The target is heavy metal-associated isoprenylated plant protein 47-like.

Target sequence: MHVRNISISGKFFLGSCRSPTIGISLGKDSKKMKRKIVMKVPMNCRKCQTKALKIATTVDGVNSVALGEEKDRVVVIGEGVDAFKLAKSLRKKFKAADIITVAEVK

Starting nanobody, numbered sequentially along the chain: QVQLVETGGGLVQPGGSLRLSCTASGFTLSNKNVTWYRQAPGKQRELVAVIDKDGDYINYTDSVRGRFTISRDNTKNMVYLQMNSLKPEDTAVYYCNVDLSNSWGQGTQVTVSS

Predicted starting complex, target first:
């Protein structure tokens, strides 16, 4: 006959070690990078500026947002921020959202 | 081993055209955002063109807008930069980059000179 081993592990789906580390991890880098992203966005009014800043805060990883020295710049600092998702979020409300620079910040 | 390989550079006269190609070895580009950068001697590397993984977001730096076209062909695992109306100030080493990373290939030299 047989004998069936009883799986004991109290692993629920999250704690399961189906060995999530085995090539299934979709996280990419194990360490988030702090970045400063400068976007060019057409903002010719105070309400437009406020709207752009609010949109930028909705992106995962954003720590701070500010207007740049030029009136059409939005400066975003954050950890693991996806500049493409930031640009696409801004493009939902503005005619343009250009990635100008992306740099690491210590 | 995974690598990005840039090809298609060369010497061309002002007003000419070149088509650069970016391909990946050891991985696919189909779910990656791709950016073209360039670096002229003595200058910092600068962003030239971007295309997101879905092709929904495409953008260019102002100095090349209207002259350069970025595109992707996921079935061939390729991203292209079509450069038209080339000017001497476009002379640089061109690099493609995945997901705005710090990993760089050797690049491909573009020289625009009469």
């Amino acid at each position: 006959m047989h004998v069936r081993n009883i799986s004991i592990s109290g692993k629920f789906f999250l704690g399961s070690c189906r060995s999530p580390t085995i090539g299934i991890s979709l996280g990419k880098d194990s360490k988030k990078m702090k970045r400063k992203i400068v976007m060019k966005v057409p903002m010719n009014c105070r309400k437009c500026q406020t709207k752009a800043l609010k949109i930028a805060t909705t992106v995962d990883g954003v720590n701070s947002v500010a207007l740049g020295e030029e009136k059409d710049r939005v400066v975003v600092i954050g950890e693991g921020v996806d500049a493409f998702k930031l640009a696409k979020s801004l493009r939902k409300k503005f005619k343009a959202a250009d990635i100008i620079t992306v740099a690491e910040v210590k | 081993q995974v690598q990005l390989v840039e090809t298609g550079g060369g010497l061309v006269q002002p007003g000419g055209s070149l088509r650069l190609s970016c391909t990946a070895s050891g991985f696919t580009l189909s779910n990656k955002n791709v950016t073209w950068y360039r670096q002229a001697p003595g200058k910092q590397r600068e962003l030239v063109a971007v295309i997101d993984k879905d092709g929904d977001y495409i953008n260019y730096t102002d100095s090349v807008r209207g002259r350069f076209t970025i595109s992707r062909d996921n079935t061939k695992n390729m991203v292209y930069l079509q450069m038209n109306s080339l000017k001497p100030e476009d002379t640089a080493v061109y690099y493609c980059n995945v997901d705005l990373s710090n990993s760089w290939g050797q690049g491909t030299q573009v020289t625009v000179s009469s």

All structures and binding effects here are model predictions, and experiments might show otherwise.

## Variant 1: Y57F and N102F

Binder Y57, in CDR2, lies against target F84, A87, K88, R91 and I99 and hydrogen-bonds to the A97 backbone. Binder N102, in CDR3, hydrogen-bonds to target E104. The predicted result is a large improvement on the starting design, and this variant becomes the incumbent.

Both phenylalanines trade those hydrogen bonds for packing alone, F57 in the same pocket and F102 against target E104. The binder's I58 backbone gains a hydrogen bond to target R91. Nonpolar contact may be worth more than the lost bonds, though neither substitution can be credited separately.

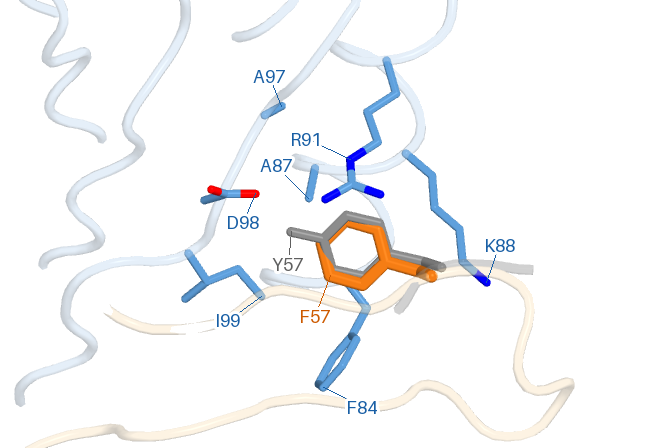
Y57F, with the old side chain in gray, the new in orange, and target residues including F84, K88, R91 and I99 in blue. Dashes in these pictures mark polar contacts in a single prediction; the text goes by what most predictions agree on, which may be fewer bonds.

## Variant 2: D99Y

Binder D99, in CDR3, makes no lasting contact with the target. Relative to the incumbent, D99Y makes the predicted interaction weaker, and it is not kept.

The tyrosine packs against target A83, F84 and V102 and hydrogen-bonds to the A83 backbone. These gains do not explain the decline; perhaps fitting the ring strains the loop.

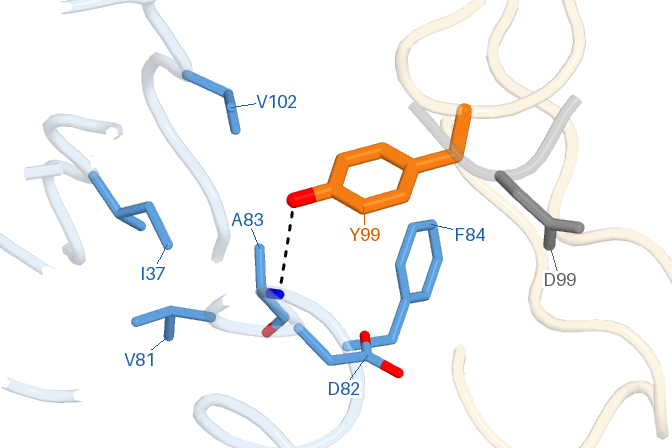
D99Y beside target A83, F84 and V102.

## Variant 3: I58Y, D99Y and L100G

The binder's I58 backbone bonds to target R91, while D99 has no stable partner. Binder L100, in CDR3, touches target F84 and V102 and bonds through its backbone to R35. With all three substitutions in place, the target is predicted to be engaged better than by the incumbent, and they carry forward.

Y58 keeps the backbone bond. Y99 packs against target D82, A83, F84 and V102 and bonds to the V81 and A83 backbones, while G100 only grazes target R35. Since D99Y alone is unfavorable, removing the neighboring leucine plausibly makes room for the ring, although I58Y may also contribute.

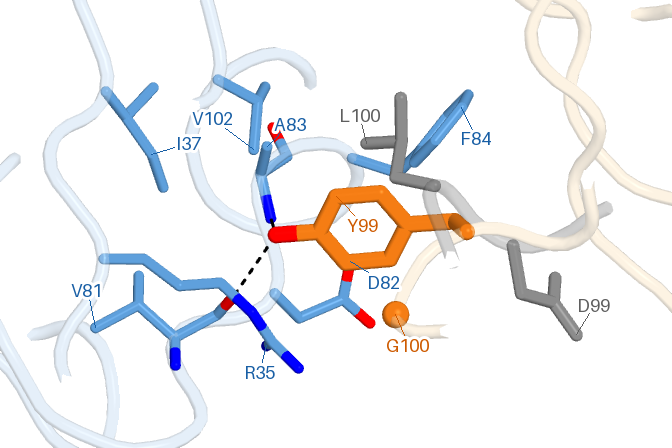
D99Y and L100G with target R35, V81, D82, A83, F84 and V102.

## Variant 4: F57W

Binder F57 occupies the pocket formed by target F84, A87, K88, R91 and I99. Relative to the incumbent, F57W is predicted to make the nanobody a far poorer binder, so F57 stays.

Tryptophan loses target K88 but retains the other neighbors. Its larger ring system probably fits less well against this helix.

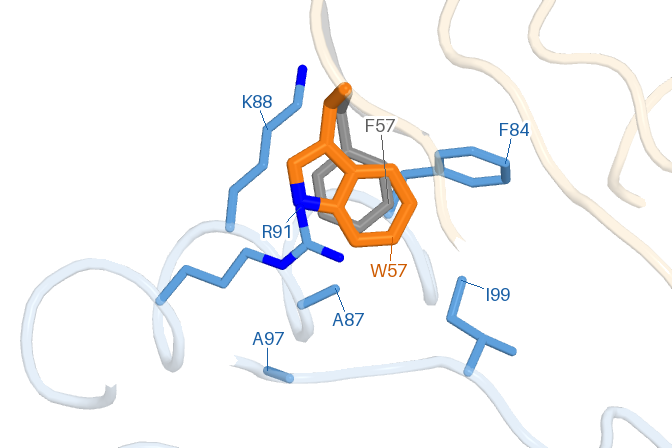
F57W among target F84, A87, K88, R91 and I99, with the old binder laid onto the new pose.

## Variant 5: F57R

Arginine replaces the same binder ring, between the target's helix and I99. As a variant of the incumbent, F57R is a much weaker predicted binder and is discarded.

No reliable bound arrangement emerges. A likely cause is the exchange of aromatic packing for a positive charge beside target K88 and R91.

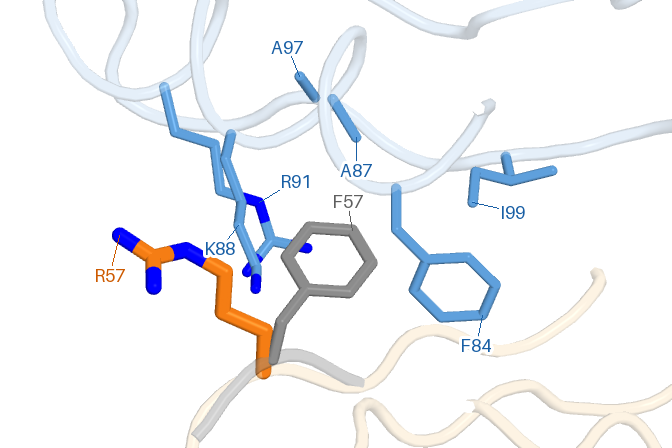
F57R laid onto the earlier design's pose, near target F84, K88 and R91.

## Variant 6: D52A and Y58F

In CDR2, binder D52 touches target F84 and K88, forming a salt bridge with the latter, and the Y58 backbone bonds to target R91. Following these substitutions, the nanobody is expected to bind about as strongly as before. The incumbent stands.

The pose shifts: A52 touches only target F84, F58 keeps the backbone bond, and binder F102 loses contact with target M33. Binder D56 now pairs with target K88, which may compensate for the lost salt bridge.

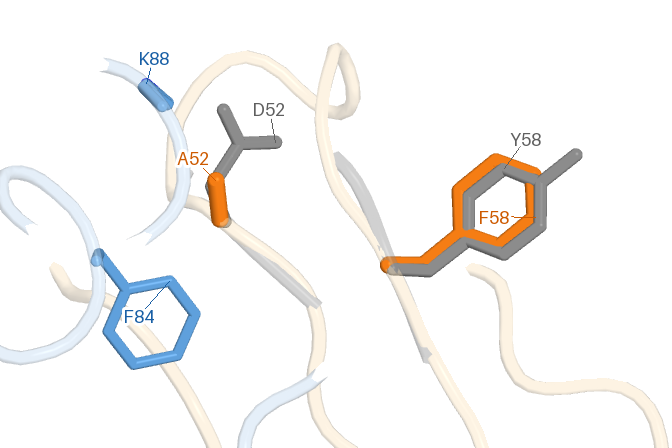
D52A and Y58F with target F84 and K88.

## Variant 7: V34M

Binder V34, in CDR1, only brushes target F84. For predicted binding, V34M is an improvement on the incumbent and is carried forward.

Methionine is equally peripheral, but the binder's framework L47 gains packing against target I99. The benefit may be indirect, through repacking within the nanobody.

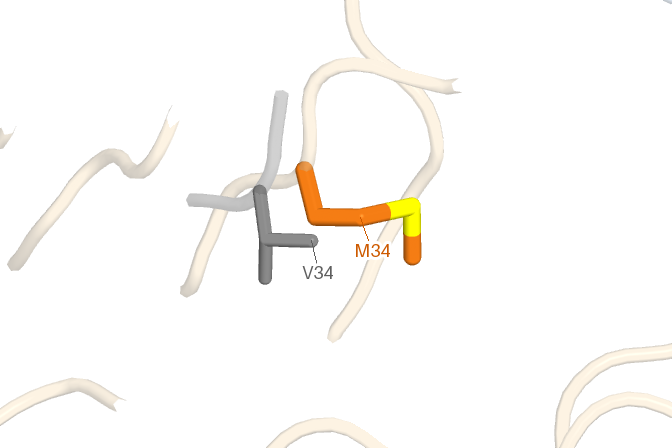
V34M, with no target residue close enough to be drawn.

## Variant 8: Y58W

Binder Y58 meets target R91 through a backbone hydrogen bond. Relative to the incumbent, Y58W makes the computed interaction neither appreciably stronger nor weaker, and Y58 stays.

The bond persists. A contact made by the main chain probably explains the tolerance for different rings.

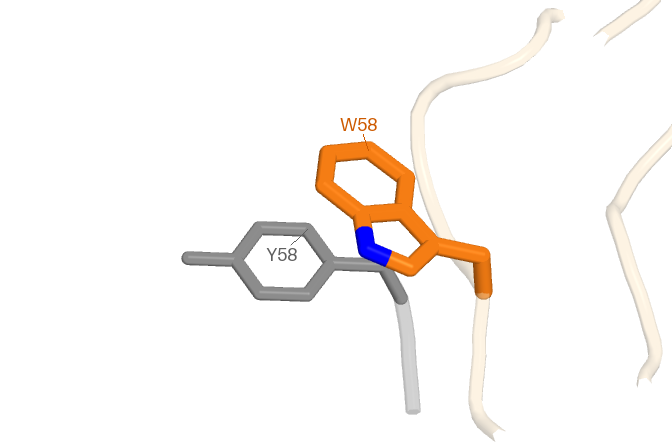
Y58W, with no target residue near enough to appear.

## Variant 9: F27A, D52L and F102Y

Binder F27, in CDR1, has no regular target contact. D52 touches target F84 and pairs with K88, and binder F102 lies along target V102, A103 and E104. With these substitutions in place, modelled engagement is far worse than the incumbent's, and none is kept.

The pose is too uncertain to assign contacts. Disturbed CDR1 packing, a lost salt bridge or the added hydroxyl could each be responsible.

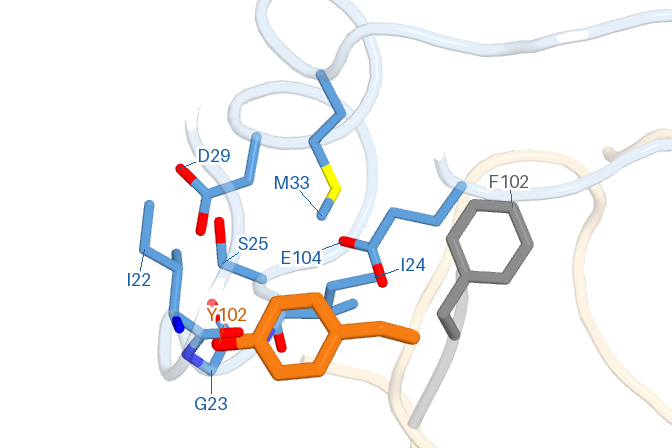
F102Y laid onto the earlier design's pose, with target residues including I24, M33 and E104.

## Variant 10: F57Y and F102Y

Binder F57 fills the pocket beside target K88, and F102 rests on the target strand from V102 to E104. Relative to the incumbent, the two added hydroxyls make a far poorer predicted binder, so both phenylalanines remain.

Y57 bonds to the backbones of target A97 and I99 but loses K88, and Y102 touches only target E104. The new hydrogen bonds apparently fail to repay the lost packing, though each site's share is unknown.

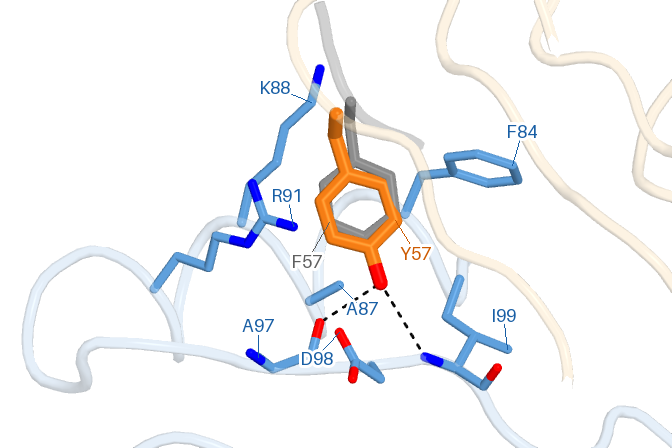
F57Y with target F84, K88, R91, A97 and I99.

## Variant 11: K32R and Y99R

Binder K32, in CDR1, lacks a consistent partner, whereas Y99 contacts target V81 through F84 and V102. This variant is predicted to be a much weaker binder than the incumbent and is dropped.

It has no dependable pose. Losing the tyrosine's packing and hydrogen bonds seems the likelier cause, but K32R is not tested separately.

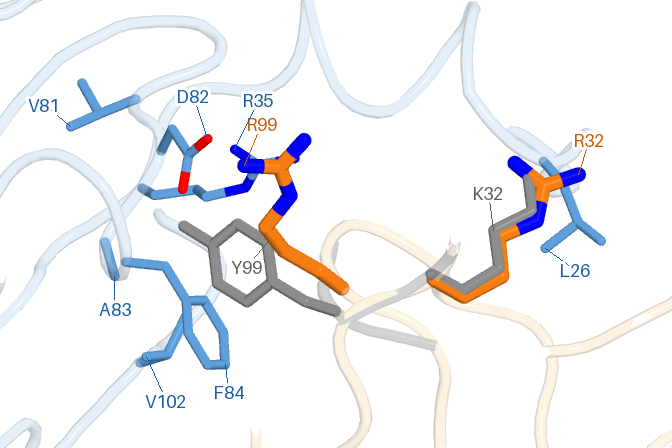
Y99R and K32R laid onto the earlier design's pose, near target R35, D82, F84 and V102.

## Variant 12: F27Y, F57M and G100Y

Binder F27 makes no sustained contact, F57 sits in its pocket, and G100 skims target R35. Following these substitutions, the nanobody is expected to bind more weakly, and the incumbent stands.

Y27 remains unengaged, M57 keeps the pocket contacts except target A87, and the Y100 backbone bonds to target R35. Methionine may fill the pocket less fully, or Y100 may crowd binder Y99.

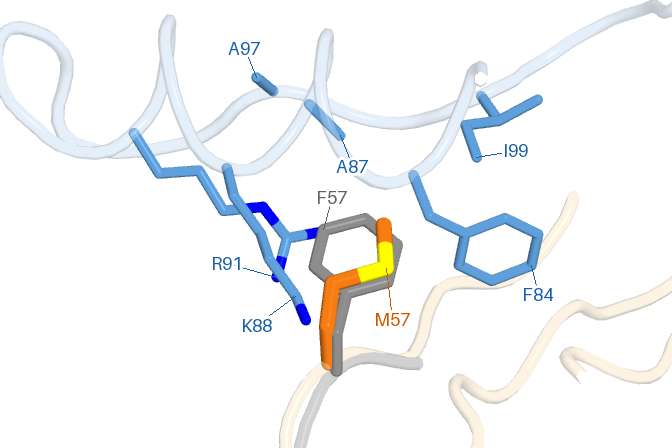
F57M among target F84, A87, K88, R91 and I99.

## Variant 13: N59Y

Binder N59, in CDR2, rests against target D98 and hydrogen-bonds to the target's I99 backbone. For predicted binding, N59Y is a large regression from the incumbent and is rejected.

The variant cannot be placed with confidence. Tyrosine is probably too bulky to reproduce the short amide's close approach to the strand.

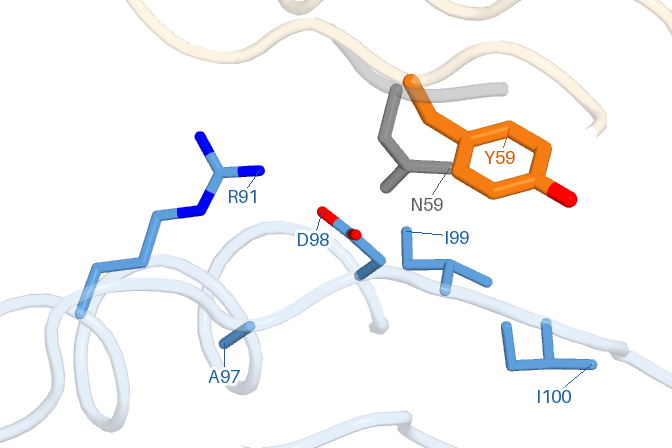
N59Y laid onto the earlier design's pose, beside target D98, I99 and I100.

## Variant 14: N33D

Binder N33, in CDR1, leans on target F84. Relative to the incumbent, N33D gives a roughly equivalent predicted binder and is not adopted.

The pose shifts, and aspartate keeps the contact while bringing a negative charge near target D82. Its similar shape may preserve enough packing for the repulsion to be tolerated.

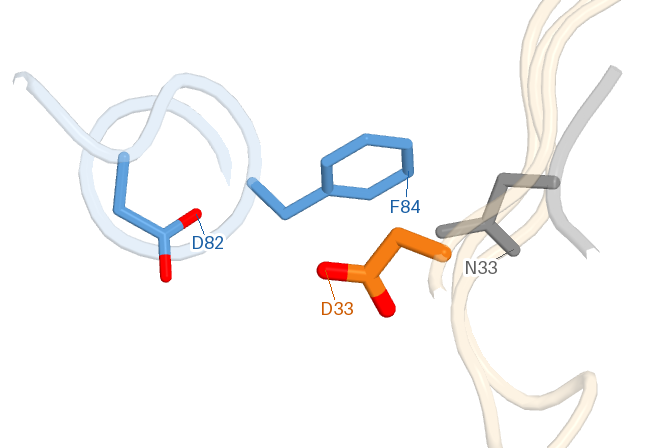
N33D with target D82 and F84.

## Variant 15: I51D

Binder I51, in CDR2, scarcely reaches target F84. With I51D in place, the target is predicted to be engaged worse than by the incumbent, so I51 stays.

D51 is just as marginal. Binder D54 and D56 gain salt bridges to target K88, which binder K53 also approaches, and binder R65 loses its like-charge contact with target K40. These changes do not readily explain the decline; a charge may disrupt the nanobody's own hydrophobic packing.

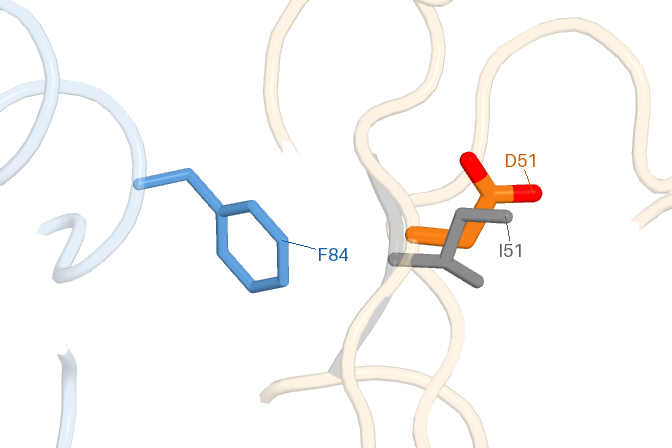
I51D with target F84.

## Variant 16: N33Y, V50Q and G100A

Binder N33 and CDR2 residue V50 both press against target F84, while G100 hardly meets target R35. This variant is a far weaker predicted binder than the incumbent and is set aside.

No trustworthy pose results. Added bulk and polarity around target F84 may be responsible, but the substitutions cannot be separated.

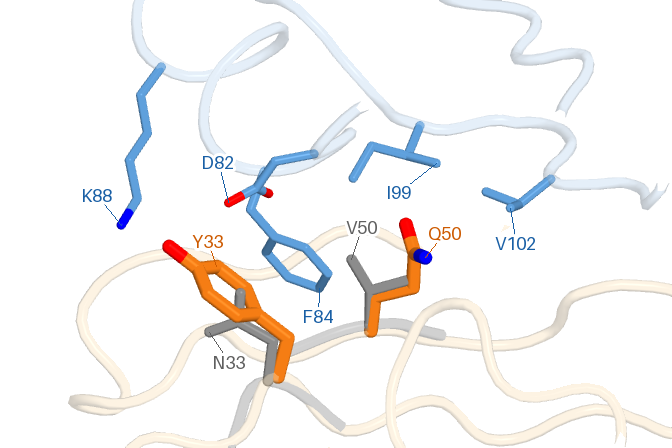
V50Q and N33Y laid onto the earlier design's pose, near target D82, F84 and I99.

## The final design

The best design overall is variant 7, which carries V34M, Y57F, I58Y, D99Y, L100G and N102F. It is predicted to bind far better than the starting nanobody, with a confidently modelled interface.

Final sequence: QVQLVETGGGLVQPGGSLRLSCTASGFTLSNKNMTWYRQAPGKQRELVAVIDKDGDFYNYTDSVRGRFTISRDNTKNMVYLQMNSLKPEDTAVYYCNVYGSFSWGQGTQVTVSS

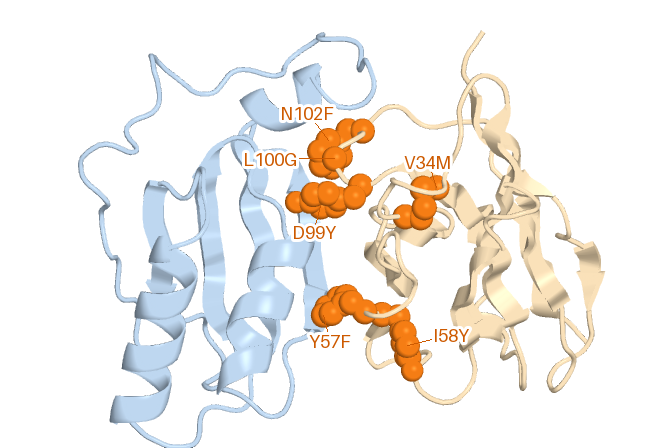
The final complex, with the target pale blue, the binder pale orange and the side chains that differ from the start as orange spheres.

## What this target wants

The predictions favor close packing around target F84, supplied by binder N33, V50, D52, F57 and Y99. Position 57 does best with phenylalanine, which spans the target's helix and I99. Tyrosine at binder 99 adds packing and bonds to the target backbone, but it is favored only in combination, here with G100 and Y58. Methionine at binder 34 appears to help indirectly.

Along the target strand from D98 to E104, the predictions favor a compact hydrogen-bonding asparagine at binder 59 and, less certainly, phenylalanine at 102. Framework Y37 bonds to the target's V102 backbone, and framework L47 covers target I99 and I100. Binder D52, D62 and R65 form salt bridges with target K88, K40 and D98 respectively, though the first appears replaceable.

Binder position 58 accepts different aromatic rings, and 33 accepts aspartate. The predictions argue against tryptophan or arginine at 57, a bulky ring at 59, an acid at 51, and tyrosines at 57 and 102 together. Extra hydrogen bonds or salt bridges do not by themselves ensure better predicted binding.